Side-chain replacements in a minibinder against an oxidoreductase molybdopterin-binding domain

The target is an oxidoreductase molybdopterin-binding domain-containing protein from Alphaproteobacteria.

Target sequence: MIRSCAVLLAAVCFTNASWADALPKPTGPVILTITGNIENTNDGDIAQFDRAMLEGLGLKEIKTNTPWYNTLSTFEGVPFNEVMKYVGANGETVRAIALNDYETEIPMSDAVGPDAILAMKLNGQYMDVRDKGPIFVVYPYDSSQTYQTQTYYSRSAWQVTRFIVE

Starting binder sequence: NEEEKFKRDFERARKFVHAQYKQASSMFDDPDELLIEIAAIGAQFALKMGMSLEVYKEAMKDLYNTYAELFEISLEEFEKVLEELYKKYQ

This is the structural model for those sequences.
Amino acid sequence: MIRSCAVLLAAVCFTNASWADALPKPTGPVILTITGNIENTNDGDIAQFDRAMLEGLGLKEIKTNTPWYNTLSTFEGVPFNEVMKYVGANGETVRAIALNDYETEIPMSDAVGPDAILAMKLNGQYMDVRDKGPIFVVYPYDSSQTYQTQTYYSRSAWQVTRFIVE
Amino acid sequence: NEEEKFKRDFERARKFVHAQYKQASSMFDDPDELLIEIAAIGAQFALKMGMSLEVYKEAMKDLYNTYAELFEISLEEFEKVLEELYKKYQ
Repeated sequence: MIRSCAVLLAAVCFTNASWADALPKPTGPVILTITGNIENTNDGDIAQFDRAMLEGLGLKEIKTNTPWYNTLSTFEGVPFNEVMKYVGANGETVRAIALNDYETEIPMSDAVGPDAILAMKLNGQYMDVRDKGPIFVVYPYDSSQTYQTQTYYSRSAWQVTRFIVE
Repeated sequence: NEEEKFKRDFERARKFVHAQYKQASSMFDDPDELLIEIAAIGAQFALKMGMSLEVYKEAMKDLYNTYAELFEISLEEFEKVLEELYKKYQ
């Protein structure tokens, strides 16, 4: 390491990267931003994600019937809990905000539980905005009657671009 | 009792179809097409939840009345569509 703190404790500030971003910066288009009660960010108080960053957290499939499509759908995306863990979310609710300013509240128990994903693909293809992309919060609806309720269908926001952890 | 069940089912259906309408609004240029799409989604929801045709119709009529100025389809025509969609998905 050539960086020696040769002169003063002031040089310690150059090695004290604790106020440097805890998360890498996106290199492609940002498709998701997360703010609020989070510990890890990459742009001030904001955690910004491009698609590659999200996919790097791991992908999961949910194959299920839904009220939005006439046939069995295969969704693929990052587990919601992996994203919440990655940003160090510490709150009681996650507010999901869509491109058209549609909002829904998701209890943190859903966001840190293992069941929901932030779907980016439907039936093998990325969802663009006209196909409910870039992000569709999807539950495994066929796995339980609990998920086949107004409550969970309302939490299944699409065209999501922002989360606010509160 | 039956009236309490109706009110509970109505509120759940109403909240669902209004949320879906707001969420889907950017995907349609024609308000009538948006309304019909939500009616189809609403019918599937109502049937999966074991809700009556009357609950479904009242929830969709509440949505219709909320945005009535936007629609060219009349309420009478819309009610016929609702009955057809509910039967279709049974």

All structures and binding effects described here are model predictions, and none has been measured in an experiment.

Computed for K48M, in the binder's second helix: tighter binding than the starting design. The lysine only grazes target N65, T66, P67 and Y153, whereas methionine settles against T66 and P67. Binder F16 also gains contact with target P67, and binder Q44 and Y89 with target N70. A flexible, nonpolar side chain probably suits the proline ring. K48M is carried forward.

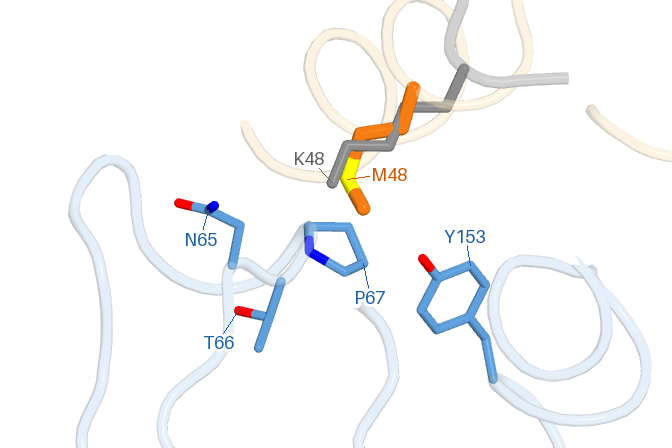
K48M, with the old side chain gray, the new one orange, and target N65, T66, P67 and Y153 blue. Only one of the repeated predictions is pictured each time, with dashes for its possible hydrogen bonds; the text follows the consensus of the predictions, so the two can differ.

The mutant carrying Q23F and S26L is predicted to be a far weaker binder than the best design so far. Binder Q23, in the first helix, lies against target Y102 and W158 and hydrogen-bonds to the W158 backbone, while binder loop residue S26 touches target N100. The mutant cannot be placed reliably, perhaps because phenylalanine cannot supply glutamine's side-chain hydrogen bond.

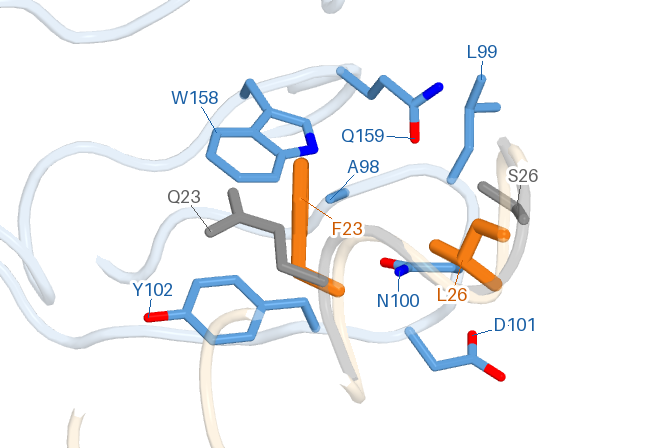
Q23F and S26L, overlaid on the earlier pose, near target N100, Y102 and W158.

The modeled complex suggests that F16Y with F45Y greatly loosens binding versus the best design so far. Both binder phenylalanines rest against target Y153, and F16 also meets target P67. No dependable arrangement emerges for the mutant. The added hydroxyls may be costly to bury, though neither can be blamed individually.

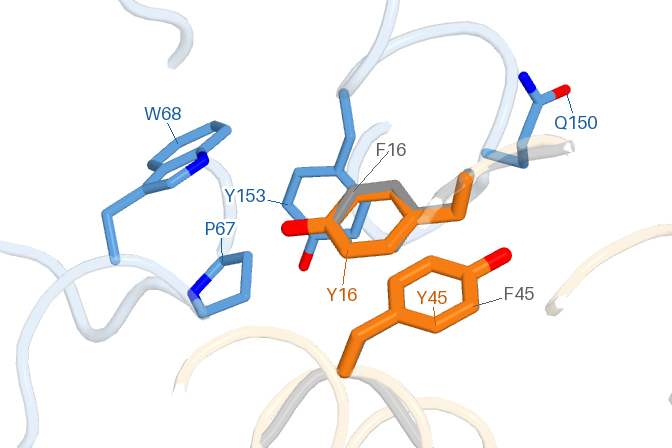
F16Y and F45Y, overlaid on the earlier pose, near target P67 and Y153.

If A24E and Y89H are applied to the best design so far, binding is expected to go down. In the first helix, E24 forms a salt bridge with target K132 and leans on W158, which alanine hardly reached. In the fourth, H89 hydrogen-bonds to target N70 where tyrosine packed. These contacts look favorable and do not explain the loss.

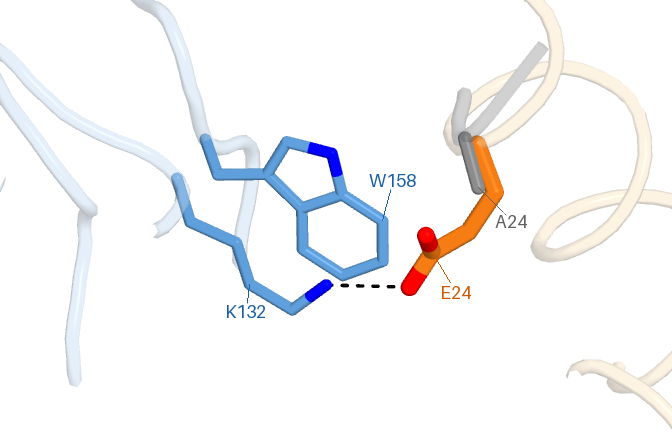
A24E beside target K132 and W158.

Computed for I41D, in the second helix: weaker binding than the best design so far. Isoleucine covers target P67 and W68, but aspartate keeps only W68, and binder Y89 loses target N70. A charged group is probably a poor partner for the proline and tryptophan rings.

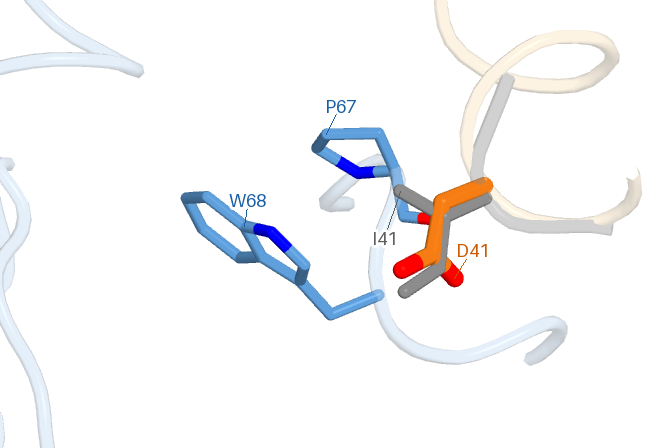
I41D beside target P67 and W68.

The M48W mutant is predicted to bind far more weakly than the best design so far. Methionine fits against target T66 and P67, while tryptophan leaves the binder's placement uncertain. Its rigid rings may be too bulky for a site that accommodates a slender chain.

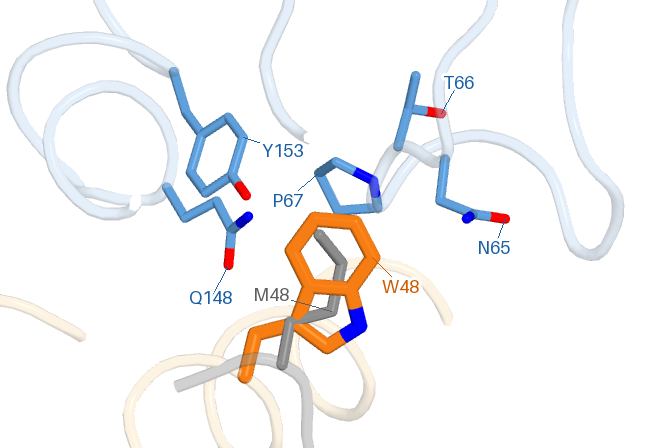
M48W near target N65, T66, P67 and Y153.

Modeling suggests that R12H with A24Q sharply loosens binding relative to the best design so far. Both original residues sit in the first helix, where R12 only brushes target Q150 and A24 target W158. The mutant has no trustworthy bound position, which such marginal contacts do not explain.

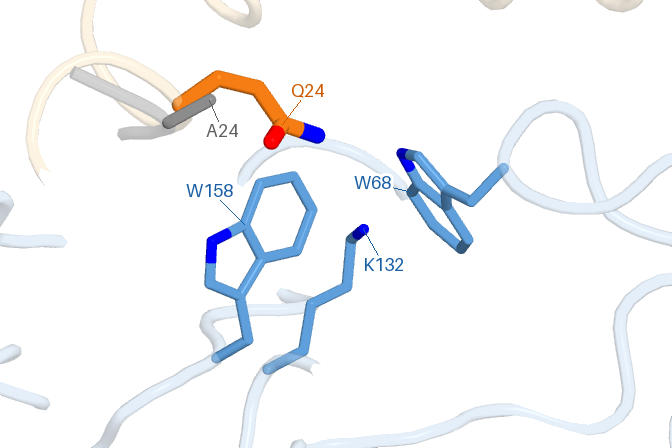
A24Q near target W68, K132 and W158.

If Q23N and M27I are applied to the best design so far, predicted binding falls steeply. The mutant's contacts are uncertain. Asparagine keeps the amide of binder Q23 but is one carbon shorter, so it may miss the backbone of target W158. Branching at binder loop position 27 could also disturb the contact that methionine makes with target Q159.

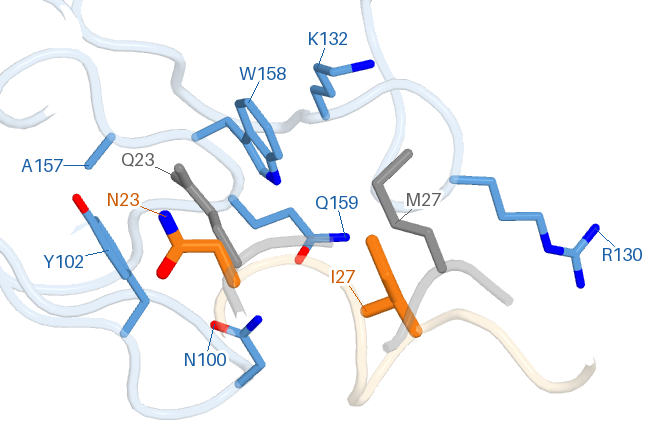
Q23N and M27I, overlaid on the earlier pose, near target N100, W158 and Q159.

Computed for K22P with Q23V: far weaker binding than the best design so far. Binder K22 and Q23 both make backbone hydrogen bonds to target N100, and the mutant finds no convincing fit. Proline may distort the first helix, and valine lacks the amide that bonds to target W158.

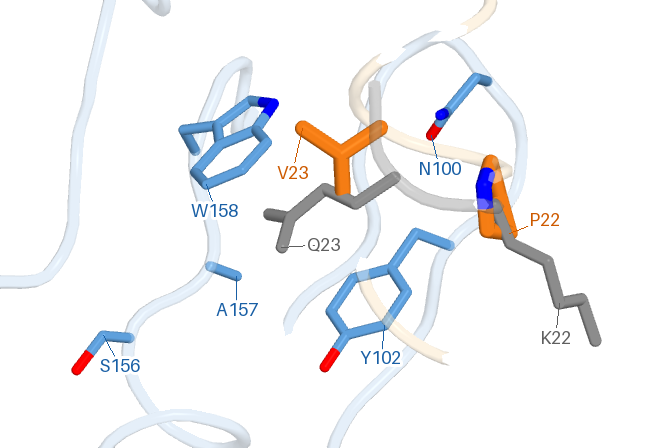
K22P and Q23V, overlaid on the earlier pose, near target N100, Y102 and W158.

The mutant combining Q20H and F45D is modeled as a much weaker binder than the best design so far. Binder Q20 hydrogen-bonds to target W68 and touches W158, while binder F45 lies on target Y153. The new geometry is unclear, but histidine may miss the hydrogen bond, and aspartate puts a charge where aromatic rings met.

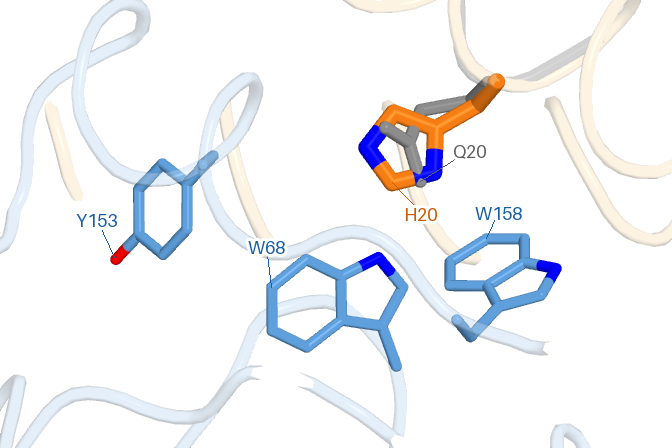
Q20H, overlaid on the earlier pose, near target W68, Y153 and W158.

The modeled complex suggests that Q44R, in the second helix, greatly tightens binding versus the best design so far. Arginine keeps glutamine's hydrogen bond to the target P67 backbone and its packing against P67 and N70. It adds contact with target Y69 and a hydrogen bond to N70. Its length and extra donors apparently let it engage more of this loop. Q44R is carried forward.

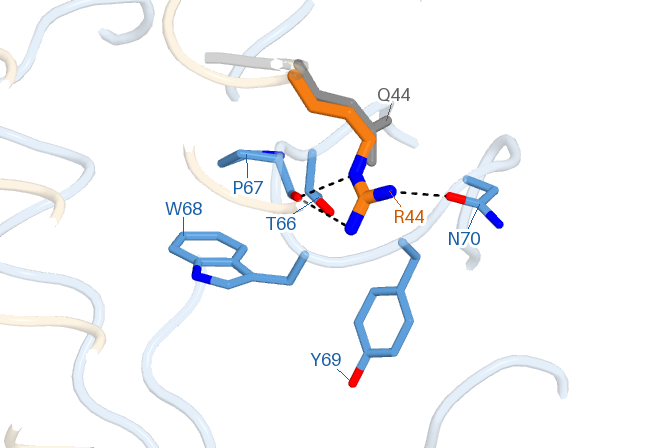
Q44R beside target P67, W68, Y69 and N70.

If M48S is applied to the best design so far, binding is predicted to go down. Methionine now spans target N65, T66 and P67, whereas serine merely skims target Y153. Binder M49 also loses target Q148. Serine seems too short, which suggests that position 48 needs reach without tryptophan's bulk or lysine's charge.

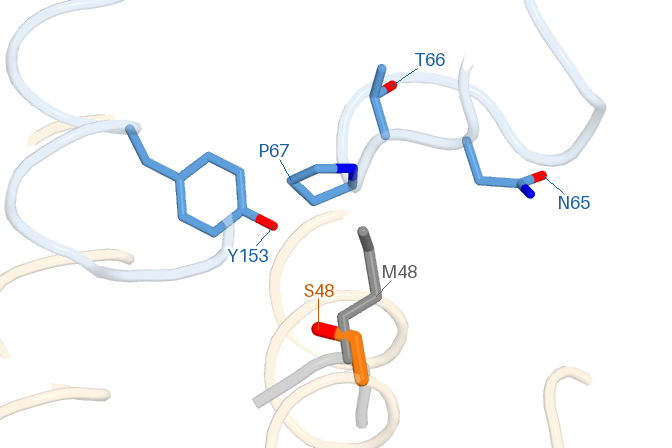
M48S near target N65, T66, P67 and Y153.

Computed for R12E with S26G: tighter binding than the best design so far. Binder E12 keeps arginine's contact with target Q150 and adds a hydrogen bond to its backbone, and binder F16 now touches Q150 too. In the binder's loop, G26 scarcely reaches target N100, just as serine did. The visible gains center on Q150, but either replacement could contribute. Both are kept.

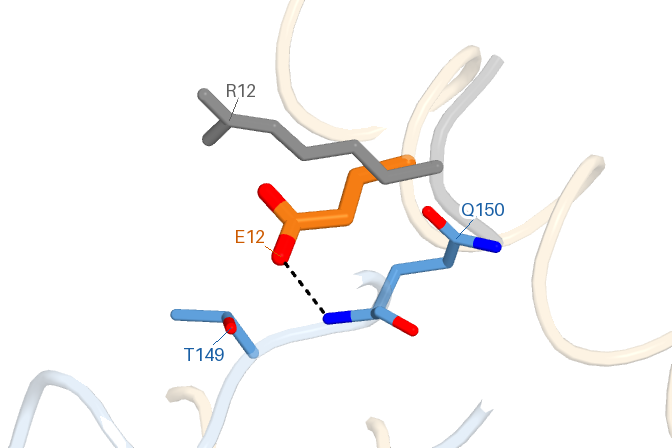
R12E beside target T149 and Q150.

The mutant with A19T and M49R is predicted to be a stronger binder than the best design so far. In the first helix, threonine fills out alanine's faint contacts with target Y102 and S154 and hydrogen-bonds to Q150. In the second, arginine gives up methionine's contact with target T149 but stays against Q148 and bonds to its backbone. Either new hydrogen bond may help, and both replacements are carried forward.

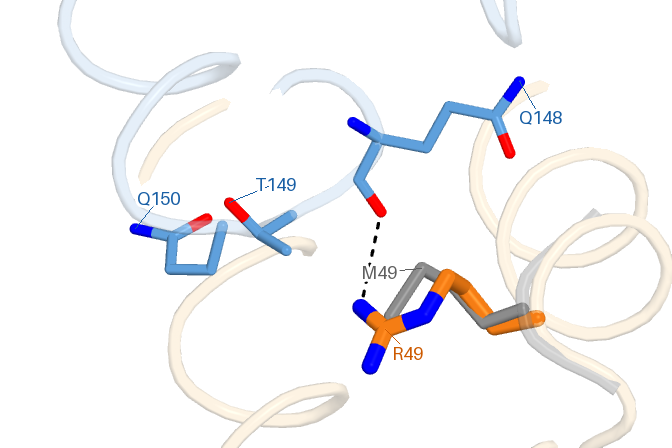
M49R beside target Q148, T149 and Q150.

The modeled complex suggests that E33D leaves binding about the same as in the best design so far. Neither acid makes lasting contact with the target from this second-helix position, so the shortening probably matters little. The binder retains E33.

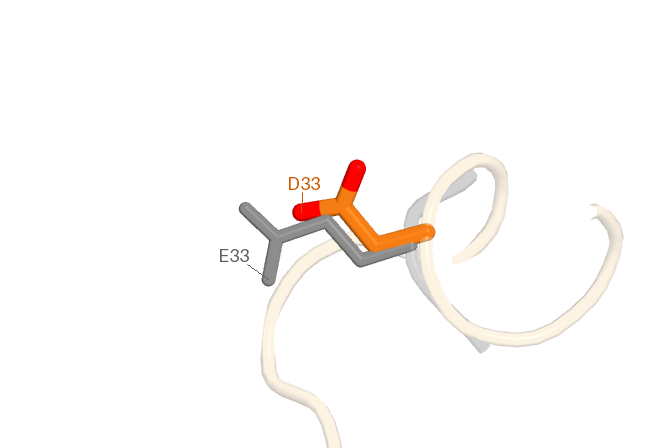
E33D, with no target residue close enough to draw.

If K15D and R49N are applied to the best design so far, binding is expected to stay roughly flat. Binder D15 keeps lysine's packing against target Q150 and adds a backbone hydrogen bond to it. Binder N49 leaves target Q148 and hydrogen-bonds to Q145 instead. Gains and losses may cancel, and neither replacement is kept.

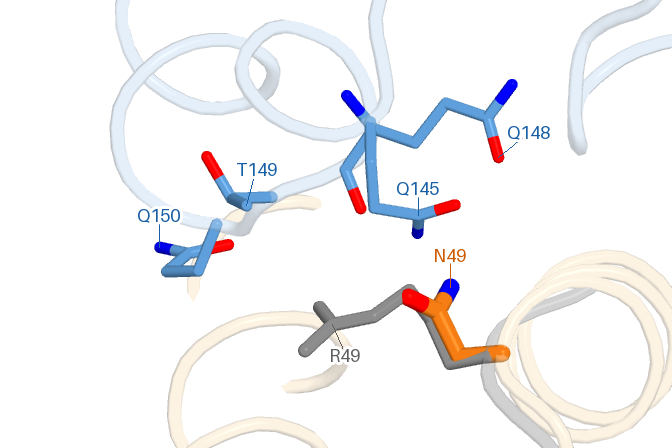
R49N near target Q145, Q148, T149 and Q150.

Computed for K22E with F45Y: weaker binding than the best design so far. Binder E22 preserves the backbone hydrogen bond to target N100, and binder Y45 still meets target Y153, but binder F16 loses its backbone bond to target Q150. Both mutants containing F45Y fare poorly, which casts suspicion on the hydroxyl, although it is never tested alone.

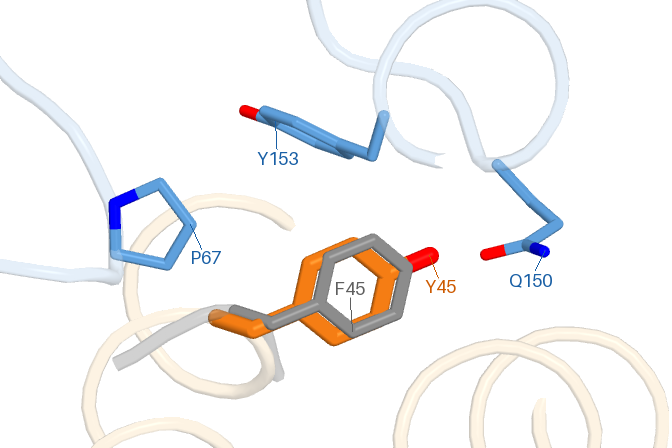
F45Y near target P67, Q150 and Y153.

The best design overall carries R12E, A19T, S26G, Q44R, K48M and M49R. It is predicted to bind far more tightly than the start, with a confidently modeled interface.

Final binder sequence: NEEEKFKRDFEEARKFVHTQYKQASGMFDDPDELLIEIAAIGARFALMRGMSLEVYKEAMKDLYNTYAELFEISLEEFEKVLEELYKKYQ

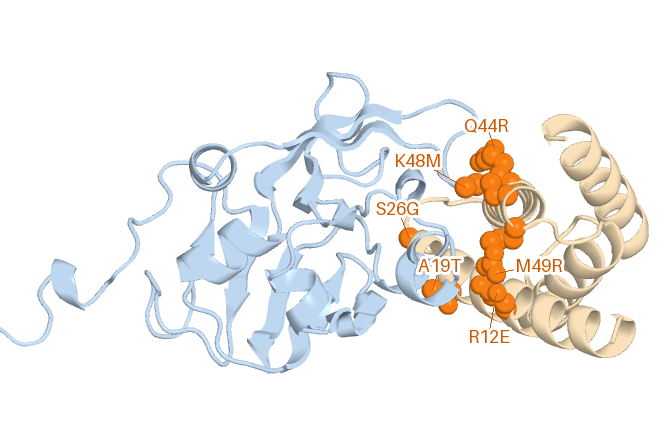
The final complex, with the target pale blue, the binder pale orange, and side chains that differ from the start as orange spheres.

Along the target's loop from N65 to N70, the predictions favor a long hydrogen-bond donor at binder position 44 (arginine), a slender nonpolar chain at 48 (methionine) and a hydrophobic residue at 41 (isoleucine). Single replacements support each of these choices.

The other preferences rest on paired replacements and are less certain. The predictions favor phenylalanines at binder positions 16 and 45 against target Y153, and glutamines at 20 and 23 to hydrogen-bond with target W68 and the W158 backbone. Around target Q148 and Q150, they favor polar partners such as binder E12, T19 and R49.

They argue against aspartate at binder position 41 and against very small, bulky or charged residues at 48. More tentatively, they discourage replacing Q23, putting proline at 22, or adding polarity at 16 and 45.